Minibinder design against a GCN5-like N-acetyltransferase

Target, a GCN5-like N-acetyltransferase from Pseudomonadota: MNIALESPRQAEVIRLIDELDAYQKPLYPPESHHGIDIDSLSQPNVLFAVVRDQLGTAVGCGAMVLQPEFGEIKRMFVRPANRGGGIAMRLLATLEKEAKARACPRFVLETGVSQPEALALYARAGYAKCGPFGGYADDPLSVFMQKDAA

Starting binder, 64 residues: SKKEIFRFLMEIWYLLLGNLKDIKEYYESIGNDEGFEKFLEFFKSFAKFVKEFAEKNGFPISSQ

A model of the two together, with the target as the first chain:
Amino acid sequence: MNIALESPRQAEVIRLIDELDAYQKPLYPPESHHGIDIDSLSQPNVLFAVVRDQLGTAVGCGAMVLQPEFGEIKRMFVRPANRGGGIAMRLLATLEKEAKARACPRFVLETGVSQPEALALYARAGYAKCGPFGGYADDPLSVFMQKDAA
Amino acid sequence: SKKEIFRFLMEIWYLLLGNLKDIKEYYESIGNDEGFEKFLEFFKSFAKFVKEFAEKNGFPISSQ
């Protein structure tokens, strides 16, 4: 598995994001959908990483959206057939390393209450629950987590 | 207005962020790691100032 920063504007990557959206949209009402579109993922402050298998096929992705206060982790996804072996943890570590290199002081994320695997992953990575950040409202279907970059 | 100042501060922050890699590579090419360290220290301080300005004046820094 290879993990590197890439443009999200690839047909393969767009299909991965569509898979993630198809999974998440039924779990929550529309007002709880906090997704980010391809144009937003293509902005200069967004670090977008792709996981590729030995054949070069995109099998996972994730983003770190940089702001002066924090970097927000978004669009974390690994296809079910490729889960295990610490791939999601390595993807997260890659995004954190790249954000730290750009003076990011703190990492934050929002995930749904019905995402126990994601909650466990971030807890293992040293994230702790927190209140809403940025423009997020307090949403009972959302869990917010943070981790200091240093 | 303070909103216009905030927007301008964010534009500066985006500009600095987008050039960090090139600035680092320049300092490495001339063997001046201290120069980049000072620049990065300034960038960190500027980001903190922008964050504090936003908080003080009630401007949310939105996620994308």
């Amino acid at each position: 598995m290879n993990i590197a920063l890439e443009s999200p504007r690839q047909a393969e990557v767009i299909r991965l994001i569509d898979e993630l959206d198809a999974y998440q949209k039924p779990l929550y009402p529309p007002e709880s959908h906090h997704g980010i579109d391809i144009d937003s993922l293509s902005q200069p402050n967004v670090l977008f990483a792709v996981v590729r298998d030995q054949l070069g096929t995109a099998v996972g992705c994730g983003a770190m959206v940089l702001q002066p206060e924090f970097g927000e982790i978004k669009r974390m996804f690994v296809r079910p057939a490729n889960r295990g072996g610490g791939i999601a943890m390595r993807l997260l570590a890659t995004l954190e390393k790249e954000a730290k290199a750009r003076a990011c002081p703190r990492f934050v994320l929002e995930t749904g209450v019905s995402q126990p695997e994601a909650l466990a992953l971030y807890a293992r990575a040293g994230y702790a629950k927190c209140g809403p950040f940025g423009g997020y409202a307090d949403d009972p279907l959302s869990v917010f987590m943070q981790k200091d970059a240093a | 207005s303070k909103k216009e100042i905030f927007r301008f501060l964010m534009e500066i922050w985006y500009l600095l962020l987008g050039n960090l890699k090139d600035i680092k590579e320049y300092y490495e090419s001339i063997g001046n790691d201290e120069g980049f360290e000072k620049f990065l220290e300034f960038f960190k301080s500027f980001a903190k100032f922008v964050k504090e300005f936003a908080e003080k004046n009630g401007f949310p820094i939105s996620s994308q």

The starting binder laid two helices against a site made largely of target loops. Helix 1 covered target N45, L66, Q67, P68 and R102, while helix 2 met target P68, E69 and A103. The binder's C-terminal tail reached target Q67, P68 and E72.

All structures and binding effects were computed rather than measured. Each step made several replacements in the parent, meaning the best binder up to that point.

1. Checked in silico, L17→F + V50→I + Q64→I looked like a large downgrade. In the parent, L17 on helix 1 lay against target N45, L66 and R102, V50 on helix 2 met target P68, and Q64 in the tail had no steady partner. The variant could not be placed reliably. Larger side chains may have crowded the site, and the starting binder remained the parent.

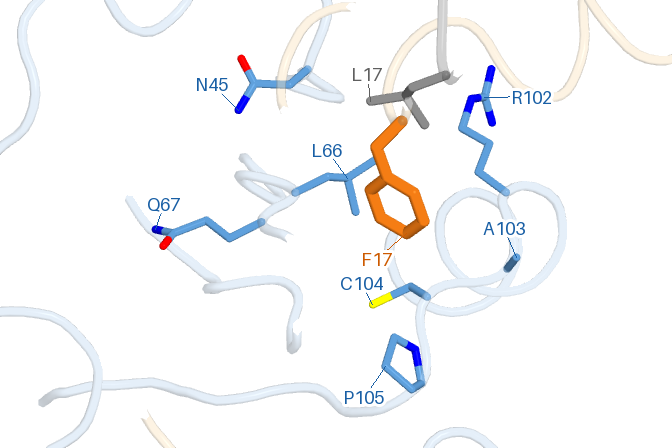
L17→F near target N45, L66 and R102, with the old side chain gray, the new one orange and target residues blue. Here and below, any dashes link polar atoms that lie close in one sampled model; a bond that most other predictions lack is treated as absent in the text.

2. On this prediction, Y14→R + A47→R + K51→I + E55→K made binding stronger. On helix 2, R47 kept alanine's contact with target P68, reached target P105 and hydrogen-bonded to the backbone of target A103. I51 covered target P68 as well as E69, and K55 turned a like-charge pairing with target E69 into a salt bridge. These gains probably outweighed the packing lost at binder positions 14, 17, 50 and 61. The variant became the parent.

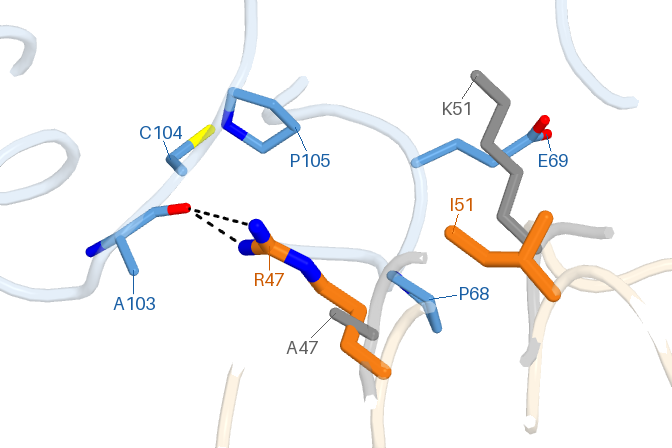
A47→R + K51→I beside target P68, E69, A103 and P105.

3. When G18→A + P60→N + I61→P went into the binder, predicted affinity rose sharply. A18 brushed target P44, and N60 gained a hydrogen bond to the backbone of target G134. P61 kept the contact with target E69, to which the unchanged binder S62 now hydrogen-bonded at both side chain and backbone. Alanine may have steadied helix 1 while the shifted proline reshaped the tail. All three were carried forward.

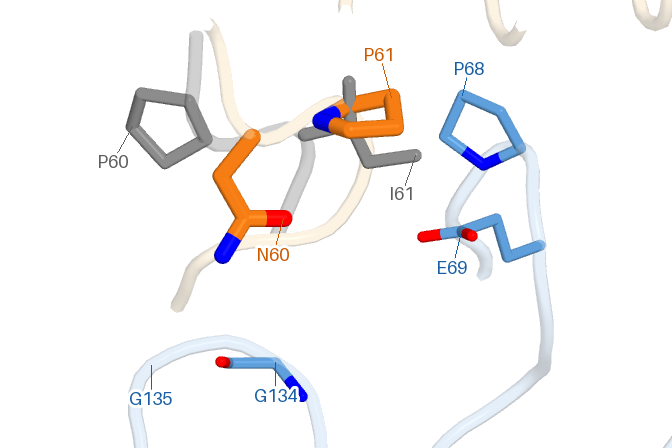
P60→N + I61→P beside target P68, E69 and G134.

4. In silico, L17→F + K21→R + I51→F + S62→Y looked much worse than the parent. No dependable complex emerged. The set put aromatic rings where L17 had met target N45 and L66, I51 had covered target P68 and E69, and S62 had hydrogen-bonded to target E69. Excess bulk was a plausible cause, with F17 a suspect shared with step 1.

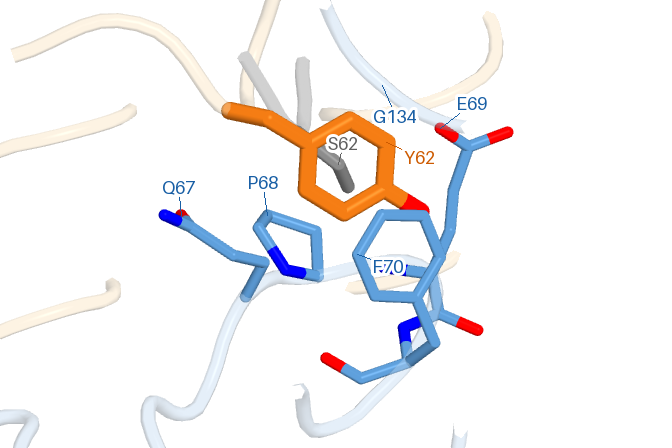
S62→Y, laid onto the parent's pose, near target Q67, E69 and F70.

5. By this prediction, L17→V + L20→I + S62→A left binding about the same. V17 kept target N45 but let go of L66, and I20 still met target R102. A62 traded serine's bonds to target E69 for a backbone hydrogen bond to target Q67. The salt bridge from K55 and the contacts of N60 and P61 disappeared, perhaps offset by new helix 1 packing against target P44 and N45. The parent was kept.

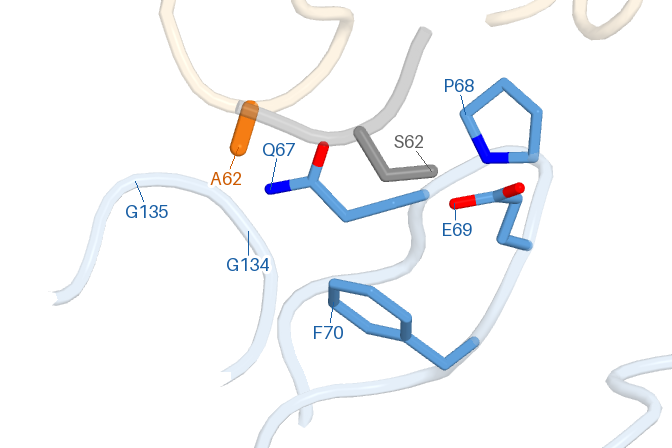
S62→A beside target Q67, E69 and F70.

6. With W13→V + N60→A + S63→T + Q64→I in the binder, modelled affinity fell steeply. The variant found no clear position on the target. W13 had spanned target L66, Q67 and P68, and N60 had bonded to target G134, whereas S63 and Q64 made only glancing contacts. Losing the broad tryptophan ring was a likely cause, though it was not tested alone.

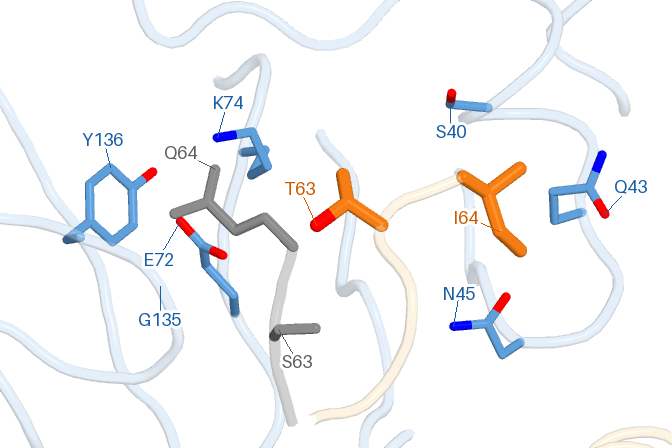
S63→T + Q64→I, laid onto the parent's pose, near target E72, K74 and G135.

7. A computational check of W13→Y + L17→D + R47→L + P61→M showed a large downgrade. The binding arrangement became uncertain. The set shrank the ring over target L66 to P68, put a charge beside hydrophobic target L66, removed the hydrogen bond to target A103 and took a rigid proline from the tail. Any of these could have contributed.

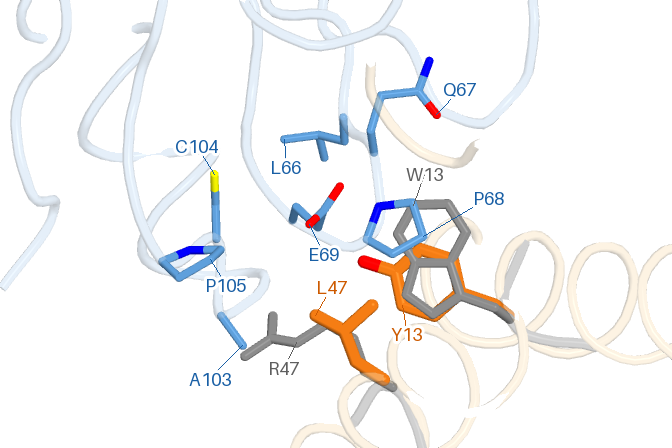
W13→Y + R47→L, laid onto the parent's pose, near target L66, P68 and A103.

8. As predicted, binding with R47→L + S62→W + Q64→I was far weaker. L47 touched target P68 and A103 but lacked arginine's hydrogen bond and its reach to target P105. W62 lay against target G134 and G135 instead of bonding to E69, I64 found no partner, and N60 and P61 lost their contacts. Hydrophobic packing apparently did not repay the missing hydrogen bonds.

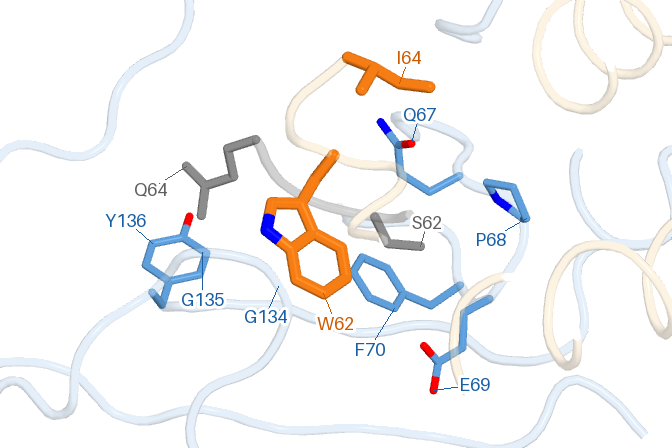
S62→W + Q64→I near target E69, G134 and G135.

9. When K21→P + S62→V + S63→D went in, predicted affinity held. P21 rested against target R102, which lysine had only grazed. V62 met target Q67 and G134 without serine's hydrogen bonds, and D63 had no lasting contact. R14 gained target N45, while R47 lost target P105 and P61 lost target E69. Gains and losses seemed to cancel, and the parent stayed.

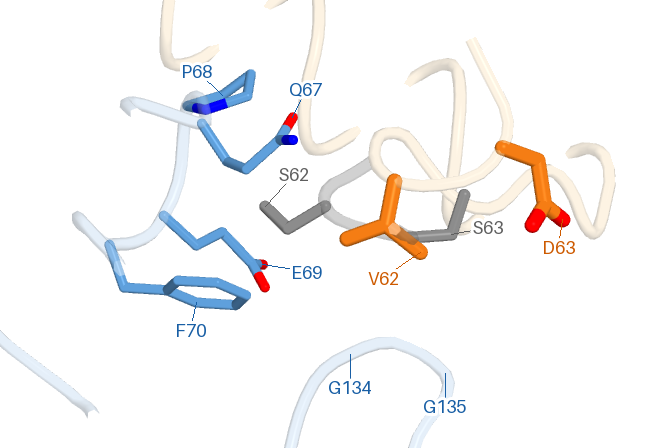
S62→V + S63→D near target Q67, E69 and G134.

10. Checked in silico, L17→K + R47→A + S62→N looked like a severe downgrade. No reliable placement was found. Lysine brought a charge to where leucine had met target N45 and L66, and alanine removed the long side chain that had reached target A103 and P105. Asparagine, though polar, may not have matched serine's geometry at target E69.

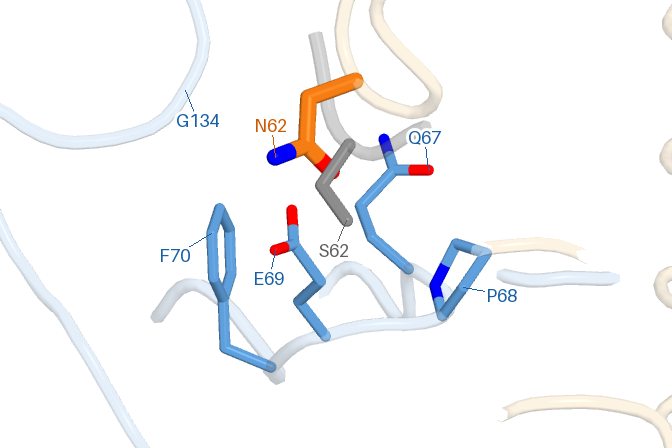
S62→N, laid onto the parent's pose, near target Q67, E69 and F70.

11. On this prediction, N60→Y + P61→M + Q64→L made binding weaker. All three found surfaces to cover: Y60 at target G134 and G135, M61 at target Q67, P68 and F70, and L64 at target S40 and V65. However, the tail's hydrogen bonds to target G134 and E69 were gone. The added packing and a new backbone bond from S62 to target Q67 apparently did not compensate.

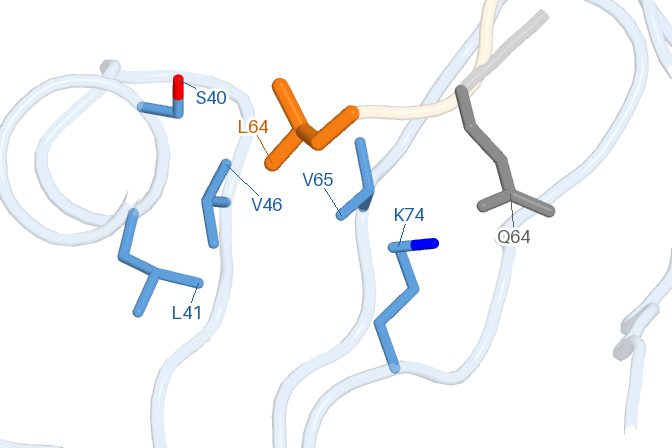
Q64→L, with the parent laid onto the new pose, near target S40 and V65.

12. Once R47→K + K55→H + S62→P entered the binder, computed affinity dropped sharply. The complex was too uncertain to read contacts from. Lysine kept the charge at position 47 but lacked arginine's flat, hydrogen-bonding guanidinium group. Mostly neutral histidine and a proline with no hydrogen-bond donor were also unlikely to hold target E69 as K55 and S62 had.

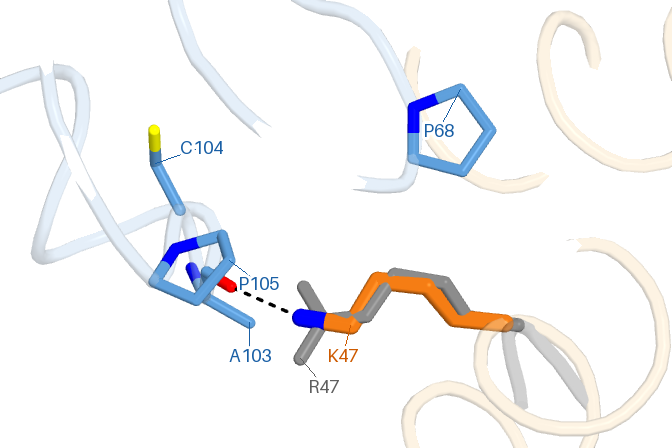
R47→K beside target P68, A103 and P105.

13. In silico, W13→L + R47→A + P61→I looked far worse. The variant had no convincing docked position. In the parent, W13 and R47 had both met target P68 from separate helices, and P61 had touched target E69. Shrinking both large side chains probably removed too much of the central interface.

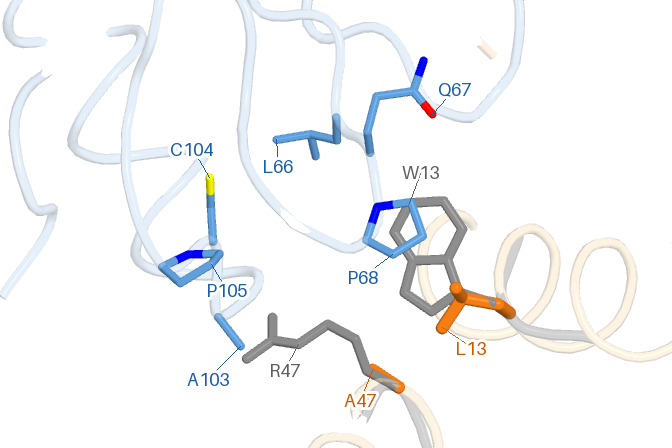
W13→L + R47→A, laid onto the parent's pose, near target L66, P68 and P105.

14. The prediction for M10→L + W13→V + I51→K was much weaker binding. All three parent residues had lain against target P68, and the variant could not be placed with confidence. A proline ring offers a nonpolar surface, and the replacements probably left it poorly covered. Lysine at 51 had allowed a defined complex in the starting binder, which pointed more toward the helix 1 changes.

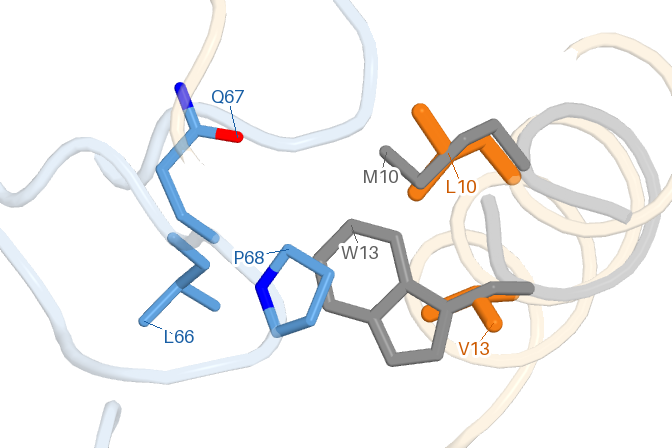
M10→L + W13→V, laid onto the parent's pose, near target L66, Q67 and P68.

15. When F43→L + K44→R + K55→R went into helix 2, expected affinity fell a long way. F43 and K44 had both sat against target A103, which L43 and R44 only skimmed. R55 kept the salt bridge to target E69, and A18 gained packing on target P44. Looser coverage of target A103, perhaps through loss of the phenyl ring, may have mattered, but the contacts hardly explained so large a fall.

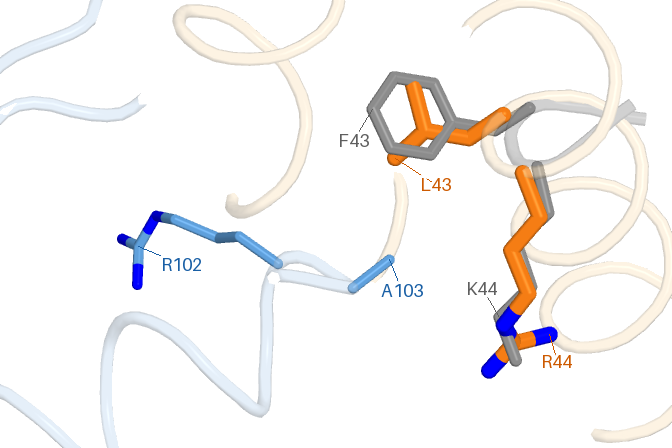
F43→L + K44→R beside target R102 and A103.

16. Checked in silico, L17→V + K21→P + K44→L looked like an upgrade. V17 met target R102 as well as N45 and L66, and P21 settled against target A101 and R102. Binder R14 and A18 gained packing on target N45 and P44 respectively, although L44 only grazed target A103. Compact side chains may have let helix 1 sit closer. V17 and P21 had each appeared in a neutral step, so the credit belonged to the combination, which became the parent.

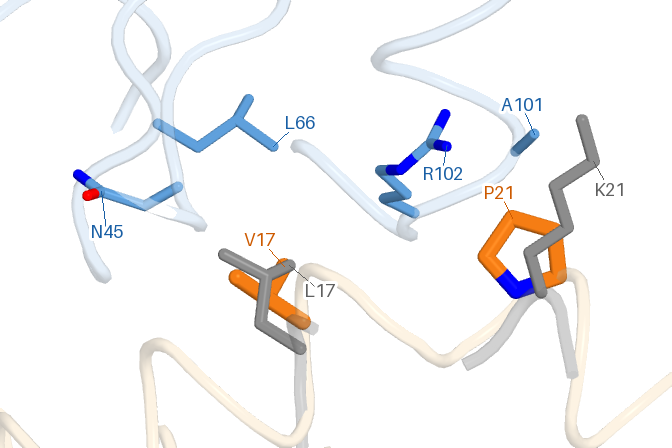
L17→V + K21→P beside target N45, L66, A101 and R102.

17. On this prediction, R14→Y + V17→E + S62→Y made binding far weaker. No trustworthy complex was obtained. R14 had met target N45, as tyrosine did in the starting binder, and S62 by now only brushed the target. A carboxylate in valine's place beside target L66 may have been costly to bury, even with target R102 nearby, though the bulk of Y62 was also suspect.

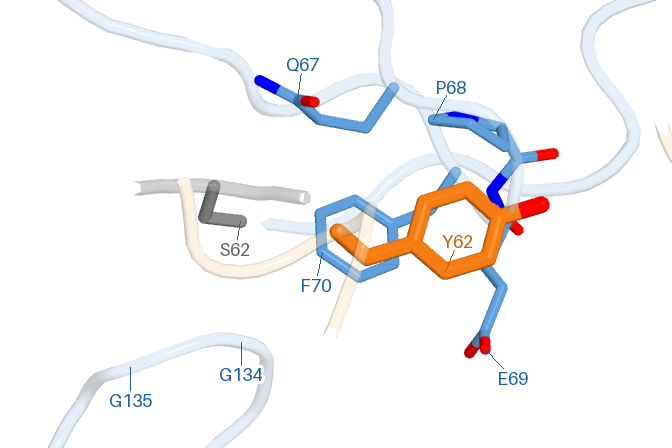
S62→Y, laid onto the parent's pose, near target Q67, F70 and G134.

18. With R14→G + A18→G + I51→V + S62→V in place, predicted affinity fell. The glycines made only faint contact around target P44 and N45, V51 kept target E69 but lost P68, and V62 just reached target Q67. N60 gained target G134, but F43 lost target A103 and R47 lost target P105. Thinner packing and a more flexible helix 1 were plausible causes.

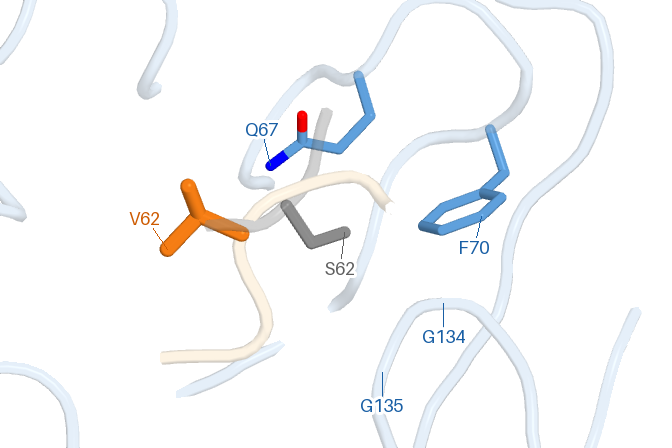
S62→V near target Q67, F70 and G134.

19. In silico, L20→V + V50→T + S62→A looked like a wash. V20 still met target R102, T50 lightly touched target P68 where valine had no steady contact, and A62 rested on target G134. Binder V17, P21 and F43 lost their contacts with target R102, A101 and A103 respectively, at no evident net cost. The parent was retained.

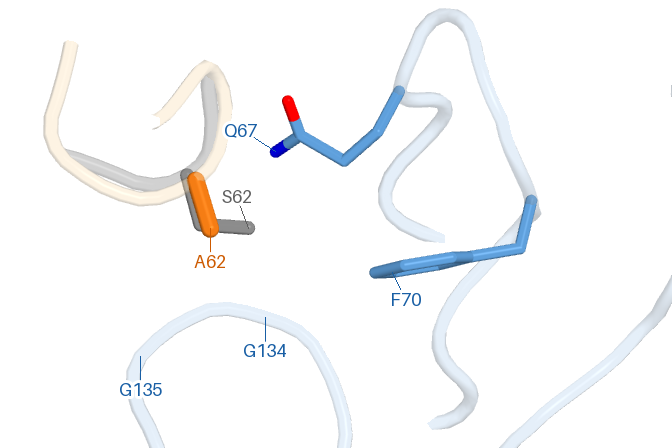
S62→A near target Q67, G134 and G135.

The best design came from step 16 and carried the replacements of steps 2, 3 and 16. It had a confidently modelled interface and was predicted to bind far better than the starting binder.

Final binder: SKKEIFRFLMEIWRLLVANLPDIKEYYESIGNDEGFEKFLEFFLSFRKFVIEFAKKNGFNPSSQ

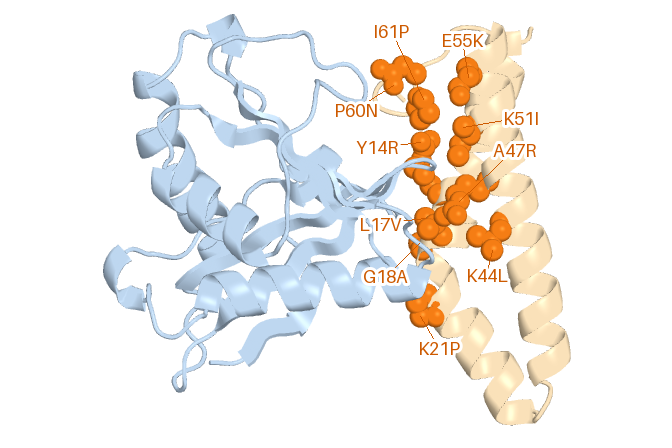
The whole final complex, with the target pale blue, the binder pale orange and side chains that differ from the start as orange spheres.

The predictions favored nonpolar cover for target L66 to P68, supplied by binder M10, W13 and I51, together with an arginine at 47 that reached target P105 and the backbone of A103. Every set that replaced W13 or R47 fared far worse, although neither was changed alone. Along helix 1, the favored residues were compact and uncharged: V17, A18, L20 and P21, facing target P44, N45, L66, A101 and R102. Binder R14 added packing on target N45, as F43 did on target A103.

Near target E69, a positive residue at binder position 55 and a hydrogen-bonding tail with N60, P61 and S62 accompanied predicted gains. Their contacts were not steady in the final complex, so they seemed secondary, and alanine or valine at 62 could be tolerated. The predictions argued against phenylalanine or a charge at binder position 17, smaller side chains at 13 or 47, glycines on the contact face of helix 1, and bulky hydrophobic residues in place of the tail's small polar ones.